Interviewer: The target is a CMP/dCMP-type deaminase domain-containing protein from an unclassified Parcubacteria organism, with this sequence: MNKNRTARDFVIDIASRSPCRIRVAAVLSDNHGIFSWGWNHPAPDGSGVHAEEHAISRANRRRLKGSRLTVFGARRKNEAPVTARPCKDFCLLLALKYGIAVIEYGTKSGTWIVEKLGYVRAR

The starting design is a nanobody: QVQLQESGGGLVQAGGSLRLSCAASGSILSIEIAGWYRQAPGKQRELVAVIFKRSTVYADSVKGRFTISRDNAKNTVYLQMDSLRPEDTAVYYCNAELEGTSGEEYWGQGTQVTVSS

Predicted complex (target, then binder):
């Protein structure tokens, strides 16, 4: 039986690759499925690489427009989830730059928040 | 010096089966994330299947027909392809990320799969 994992299930597994105290992972998907993923980690120069940045940098750029970015975070010590909204000063701007249409992220209570990024106005 | 070597491609009639293998060599490091991608002529490379820990992901077009698996002792990843269709015709590429690397990924050179009607 071939079970296809959702972006939410996959991003939780990917977080385990992070060596950071707060493990964060990101998955990019569209109507044809998952096409990229990433996790937070230090760069060789000691600066931090965000999970979202890592996933975006590895993605086929042509699939980014209209895509969904799914983000999950948890504490390394006990795997307790944390609220993992993409940061406004970098990752959210990067998502907007490439035309990512939807972000979704896990919360510390174990739920998910879905936000449509500014492109369609039904006001 | 890590190398990924795909094998098992070939010509098969529609409805048939093939099993692709991807063996990692040139390092004692284990495969951590592995996947299969395919590229048909004139199309972009697309993800077919990924395996990481107990998680598997399949493209909608292959779900129920293809199965990704791995043998950690042999450092090898497999793609079992059943009920093949002409639209599965493509070059299939293995992709892997090894344990202990910071996102470094390796690609095979590809193996041709041709499904005749």
């Amino acid at each position: 039986m071939n079970k296809n994992r959702t972006a939410r299930d996959f991003v939780i597994d990917i977080a385990s690759r992070s060596p950071c105290r707060i493990r964060v992972a990101a998955v990019l998907s569209d109507n044809h499925g998952i096409f990229s993923w990433g996790w937070n980690h230090p760069a060789p120069d000691g600066s931090g690489v965000h999970a979202e940045e890592h996933a975006i940098s590895r993605a086929n750029r042509r699939r980014l427009k209209g895509s969904r970015l799914t983000v999950f975070g948890a504490r390394r010590k006990n795997e307790a989830p944390v609220t993992a909204r993409p940061c406004k000063d970098f990752c959210l701007l990067l998502a907007l730059k490439y035309g990512i249409a939807v972000i979704e992220y896990g919360t510390k209570s174990g739920t998910w928040i879905v936000e449509k990024l500014g492109y369609v106005r039904a006001r | 010096q890590v190398q990924l070597q795909e094998s098992g491609g070939g010509l098969v009639q529609a409805g048939g089966s093939l099993r692709l293998s991807c063996a990692a060599s040139g390092s004692i490091l284990s495969i951590e994330i592995a996947g299969w991608y395919r590229q048909a002529p004139g199309k972009q490379r697309e993800l077919v299947a990924v395996i990481f820990k107990r998680s598997t992901v399949y493209a909608d077009s292959v779900k129920g027909r293809f199965t990704i698996s791995r043998d950690n002792a042999k450092n090898t990843v497999y793609l079992q392809m059943d009920s093949l269709r002409p639209e599965d015709t493509a070059v299939y590429y293995c992709n892997a990320e090894l344990e202990g690397t910071s996102g470094e990924e390796y690609w095979g050179q590809g193996t041709q799969v041709t499904v005749s009607s």

With each chain numbered sequentially, how does it sit?

Designer: The structures and binding outcomes here are computational estimates, and none has been measured. The binder's CDR2 lies along a target helix, with F52 against D13, I14 and R17. Binder I33 and V50 touch the target's strand residue W37, while binder E32 and E97 form salt bridges with target R17.

Interviewer: The first candidate is Y58G, in the binder's CDR2. Is it beneficial?

Designer: No, it is predicted to be detrimental. Y58 hydrogen-bonds through its backbone to target N4, and with glycine no reliable pose emerges. Glycine could make the same bond, so added flexibility may be the trouble. The starting design stays.

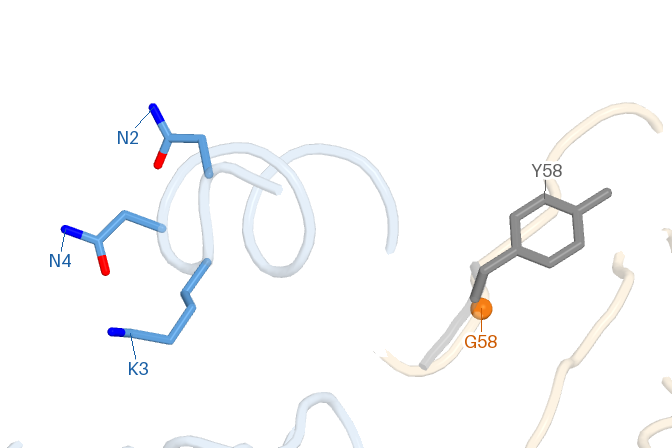
Y58G beside target N2, K3 and N4, with the old side chain gray, the new one orange and target residues blue. In every panel, a dashed line is a polar contact in that particular model; the description keeps to bonds found in a majority of the models.

Interviewer: How would you categorise F52Y?

Designer: As affinity-reducing, in the prediction. The phenylalanine rests against target D13, I14 and R17, whereas the tyrosine variant cannot be placed with confidence. There may be no room for its hydroxyl beside the helix.

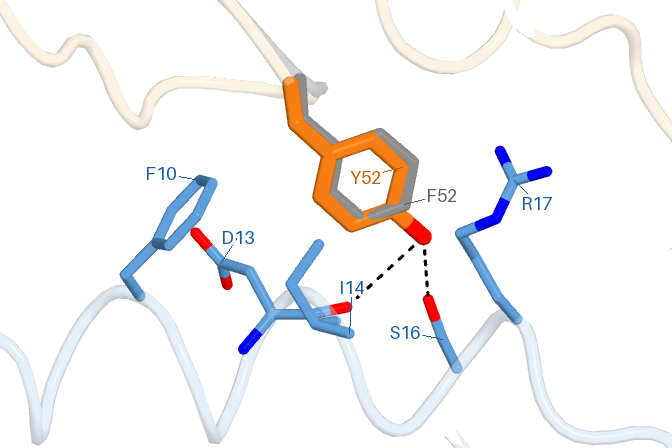
F52Y with target F10, D13, I14, S16 and R17.

Interviewer: Which way does binding move with G103T, in CDR3?

Designer: Upward, according to the model. Glycine only grazes the target, while threonine settles against its W39, H41 and H54. A small side chain seems to fill unused space among those rings. This becomes the best design so far.

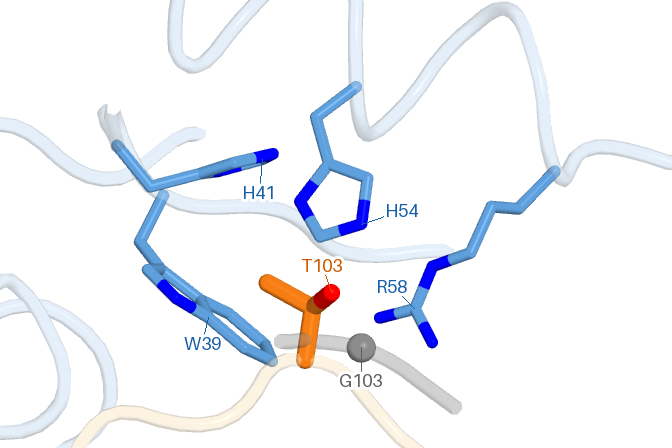
G103T with target W39, H41, H54 and R58.

Interviewer: Does F52L help?

Designer: No, it is expected to hurt. Leucine keeps target D13 and I14 and reaches F10, but leaves R17. Binder R54 and S55 gain bonds to D13, while S55 loses F10. That mixed exchange does not clearly explain the decline, and the substitution is dropped.

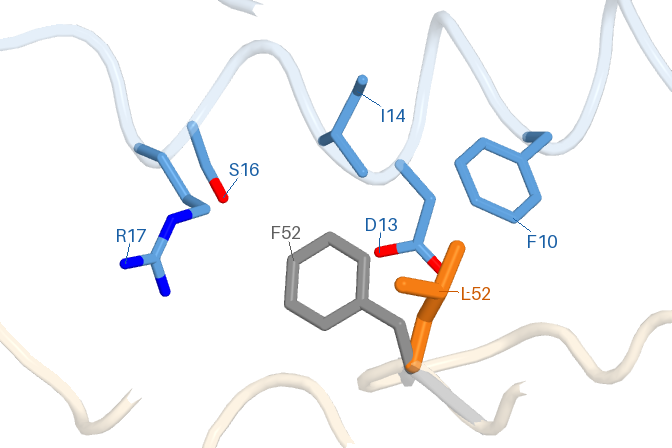
F52L with target F10, D13, I14, S16 and R17.

Interviewer: What category does E97F+S102I fall into?

Designer: Strongly affinity-enhancing, as computed. Position 97 trades salt bridges with target R17 and R58 for a ring lying against W37, W39 and R58. I102 keeps the serine's backbone hydrogen bond to target R17, adds another to W39 and leans on H41. Binder I33 also reaches W39. Covering this aromatic surface plausibly outweighs the lost charge pairing, though the credit belongs to the pair. Both join the best design so far.

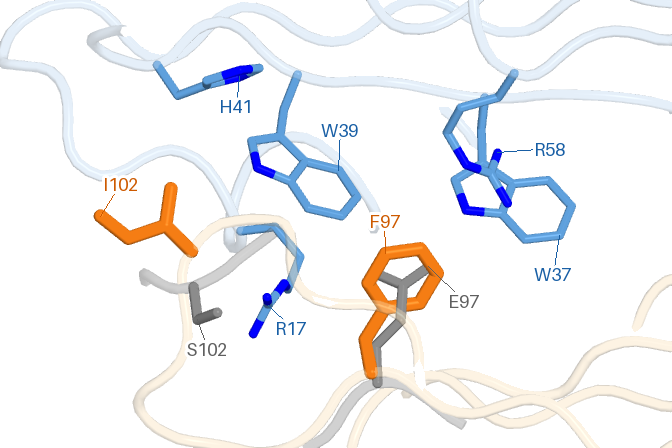
E97F+S102I with target R17, W37, W39, H41 and R58.

Interviewer: Where does F97A take binding?

Designer: Sharply downward, in the prediction. Alanine gives up target W37, W39 and R58 and only brushes R17. Binder I33 also loses its hold on R17 and W39, which suggests that the ring supports its neighbours as well as covering the tryptophans. F97 stays.

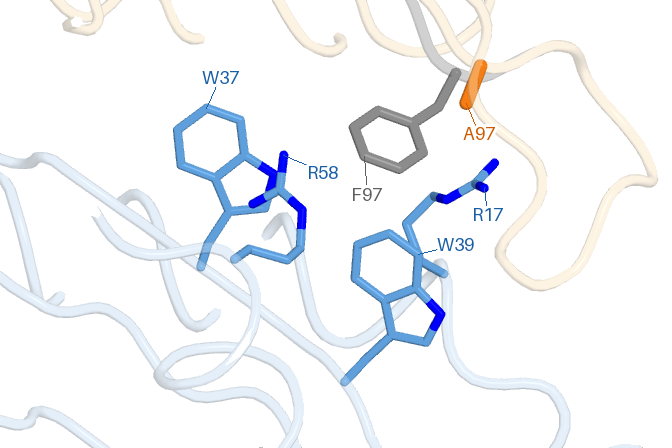
F97A with target R17, W37, W39 and R58.

Interviewer: Can T101E be regarded as beneficial?

Designer: No, it is predicted to be inconsequential. Glutamate keeps the backbone hydrogen bond to target R17 but loses the threonine's side-chain bond, and no salt bridge forms. The backbone may matter more here. T101 is retained.

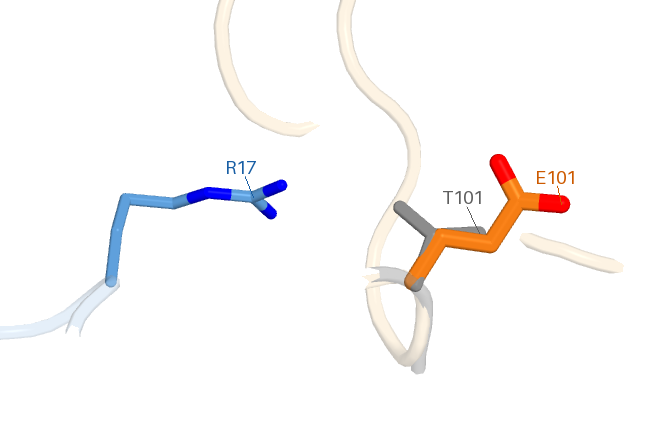
T101E beside target R17.

Interviewer: How do you classify V57W+F97L?

Designer: As markedly affinity-reducing in the model. Valine touches target F10 and I34; tryptophan keeps I34 but leaves F10 for G33 and a hydrogen bond to the R5 backbone. Leucine at 97 touches target R17 and W39 but loses W37 and R58. Either retreat from an aromatic residue could be costly, and neither substitution is kept.

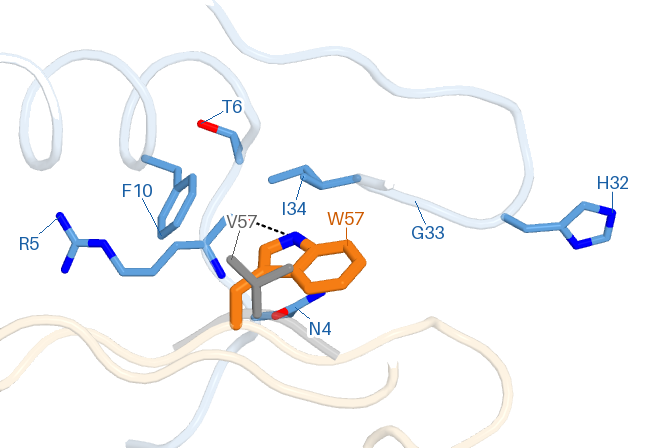
V57W with target N4, R5, T6, F10, H32, G33 and I34.

Interviewer: What is the direction for K53R+V57Y?

Designer: Downward: predicted binding deteriorates. Arginine preserves the lysine's hydrogen bond to target S16 but no longer lies against D13. Tyrosine holds target I34 and, like tryptophan, loses F10. Binder I33 also parts from target W37. Large rings may fit poorly at 57, but neither appears alone, so that is tentative. The best design so far is unchanged.

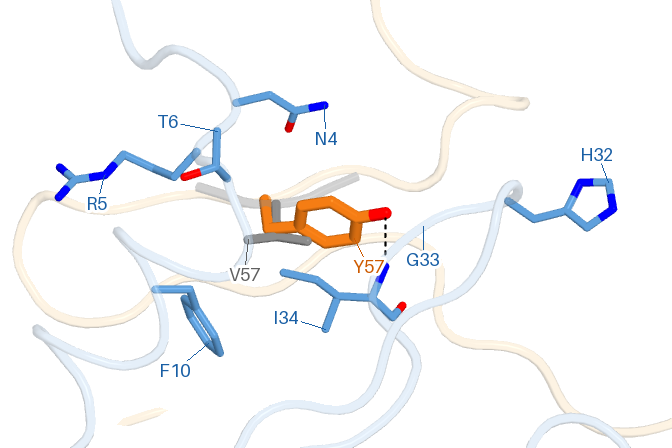
V57Y with target N4, R5, T6, F10, H32, G33 and I34.

Interviewer: Is I102P an advantage?

Designer: No, it is modelled as detrimental. The backbone bonds to target R17 and W39 survive, but the contact with H41 goes, and binder T103 comes away from W39 and H54. Proline probably lacks isoleucine's reach and constrains the loop, so I102 remains.

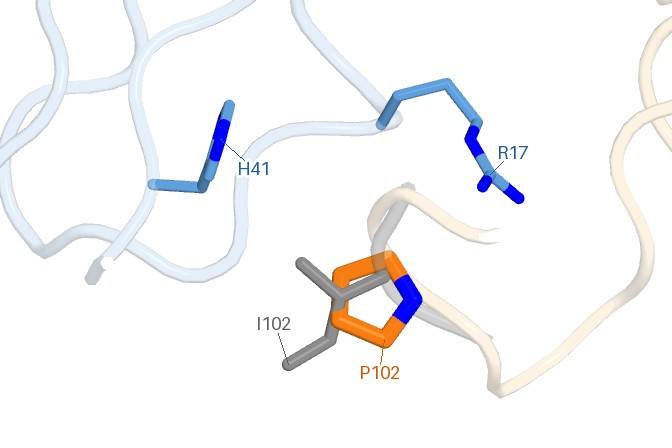
I102P with target R17 and H41.

Interviewer: Which category fits F97Y+E105K?

Designer: Affinity-reducing, by a large predicted margin. Beforehand, F97 covers target W37, W39 and R58, and E105 forms a salt bridge with R58. Afterwards there is no trustworthy pose. Lysine could repel that arginine, but this candidate cannot separate the substitutions. Both are set aside.

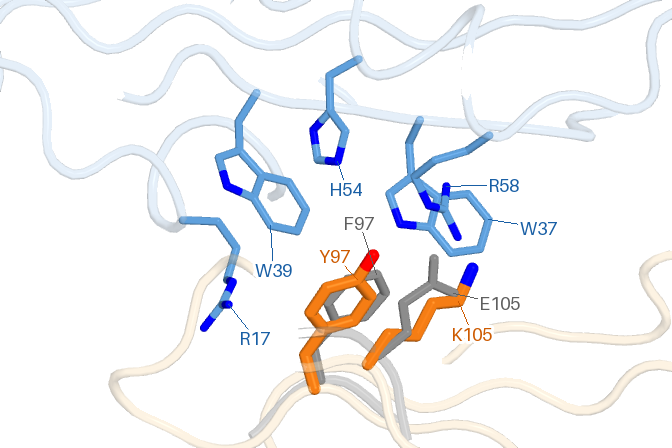
F97Y+E105K laid onto the earlier design's pose, with target R17, W37, W39, H54 and R58.

Interviewer: Does F52A move binding up or down?

Designer: Up: computed binding improves. Alanine gives up the ring's contacts with target D13, I14 and R17 and touches F10 instead. Binder K53 and R54 gain backbone hydrogen bonds to D13, although K53 loses its bond to S16. A very small residue may let CDR2 settle against the helix. Leucine also gains bonds to D13 yet fares worse, in an earlier background, so those bonds are not the whole explanation. A52 enters the best design so far.

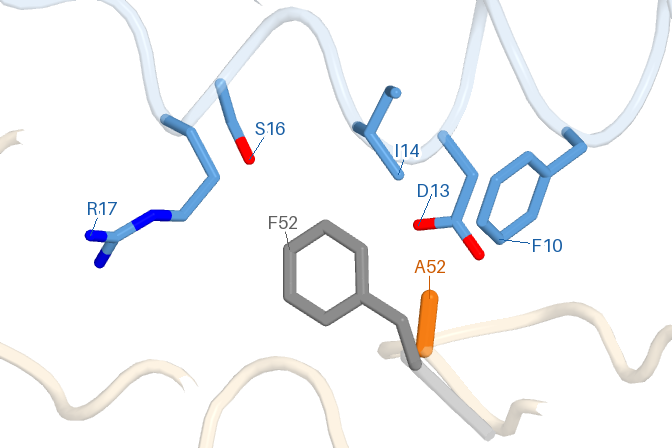
F52A with target F10, D13, I14, S16 and R17.

Interviewer: Is there any benefit in R54K?

Designer: No, it is expected to make little difference. Both residues lie against target D13 and bond to it through the backbone, so these long, positive side chains appear interchangeable. R54 stays.

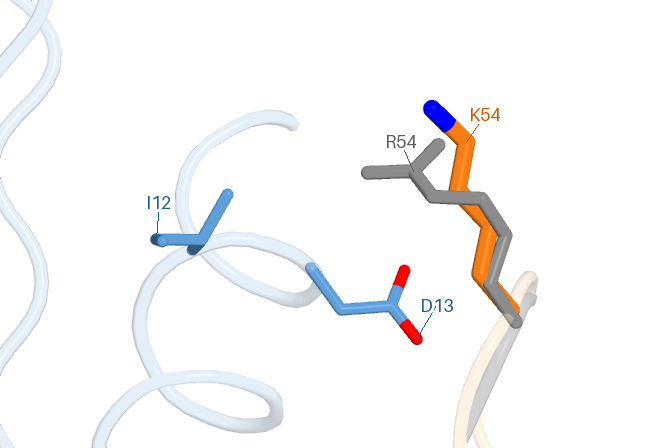
R54K with target I12 and D13.

Interviewer: How would you label T101W?

Designer: Affinity-reducing, by the prediction. Tryptophan reaches target P19, H41 and P42 and makes a backbone bond to W39, but surrenders the threonine's bonds to R17. Binder G100 picks up a backbone bond to R17, while I102 loses its own to W39. The bulky ring seems to shift the loop into a less favorable arrangement, and it is not adopted.

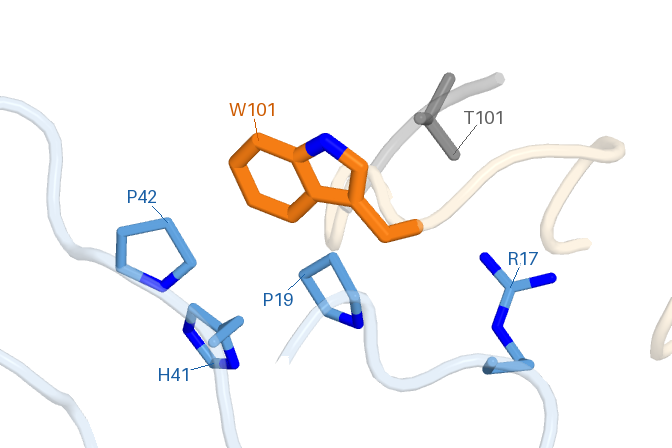
T101W, with the old binder laid onto the new pose, near target R17, P19, H41 and P42.

Interviewer: Which direction does I33E, in CDR1, take?

Designer: Steeply downward, as modelled. Isoleucine nestles against target I14, R17 and W39. Glutamate gains a salt bridge with R17 but loses the other residues, while binder A52 leaves target F10 and F97 leaves W37. A charge in this largely hydrophobic spot probably costs more than the salt bridge returns. I33 is kept.

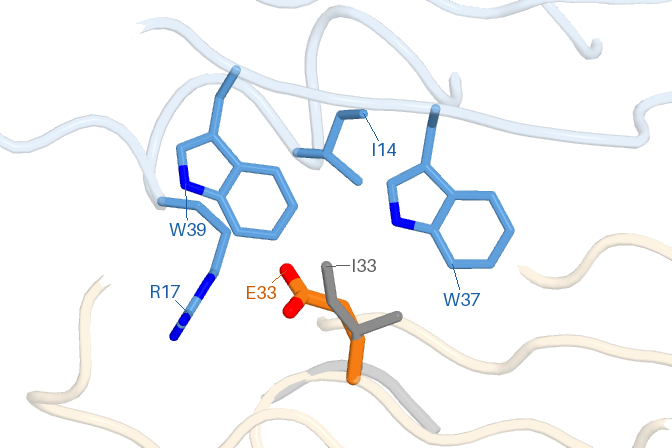
I33E with target I14, R17, W37 and W39.

Interviewer: Is F97Y beneficial on its own?

Designer: No, its predicted effect is negligible. Tyrosine still covers target W37 and W39 and adds hydrogen bonds to W37 and R58, with no net gain, so F97 stays. This points to E105K as the likelier problem in the earlier pair, although that design lacks F52A.

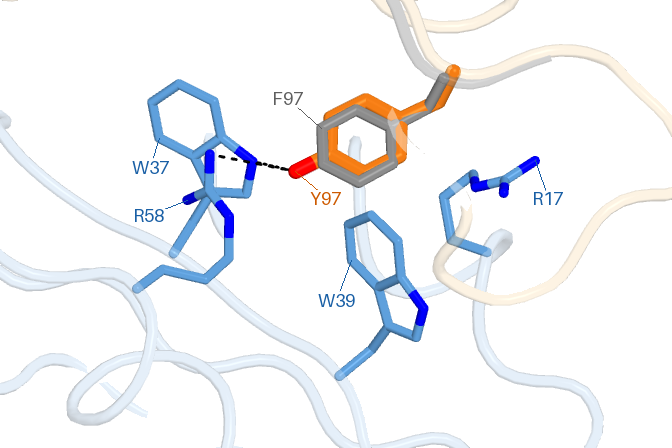
F97Y with target R17, W37, W39 and R58.

Interviewer: Which design is best overall?

Designer: The one carrying F52A+E97F+S102I+G103T, which has a confidently modelled interface and is predicted to bind far better than the start.

Its sequence is: QVQLQESGGGLVQAGGSLRLSCAASGSILSIEIAGWYRQAPGKQRELVAVIAKRSTVYADSVKGRFTISRDNAKNTVYLQMDSLRPEDTAVYYCNAFLEGTITEEYWGQGTQVTVSS

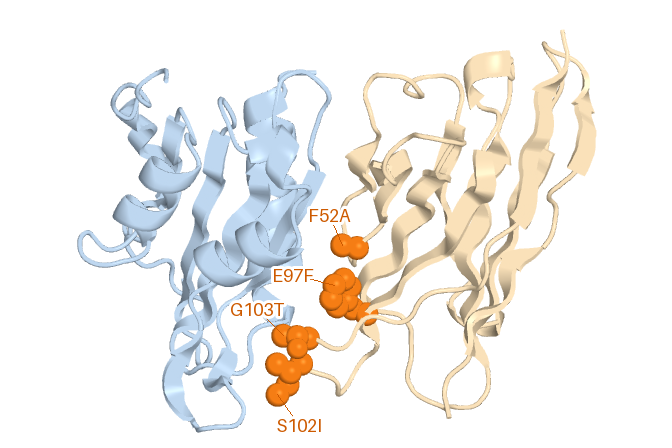
The whole final complex, with the target pale blue, the binder pale orange and side chains that differ from the start as orange spheres.

Interviewer: What does this target want from a binder?

Designer: The predictions favor hydrophobic cover for the target's W37, W39 and neighbouring I14, supplied by phenylalanine or tyrosine at binder position 97 and isoleucine at 33. Isoleucine at 102 and threonine at 103 extend the contact to target H41 and H54. Along the target's helix, they favor alanine at binder 52 and valine at 57 against F10, with the backbone of binder 53 to 55 bonding to D13. Target R17 takes backbone bonds from CDR3 and a salt bridge from binder E32, while target R58 pairs with binder E105.

They disfavor glutamate at binder 33, alanine at 97, leucine or tyrosine at 52, glycine at 58, tryptophan at 101 and proline at 102. Large rings at 57 and a positive charge at 105 also look unfavorable, though that evidence comes from paired substitutions.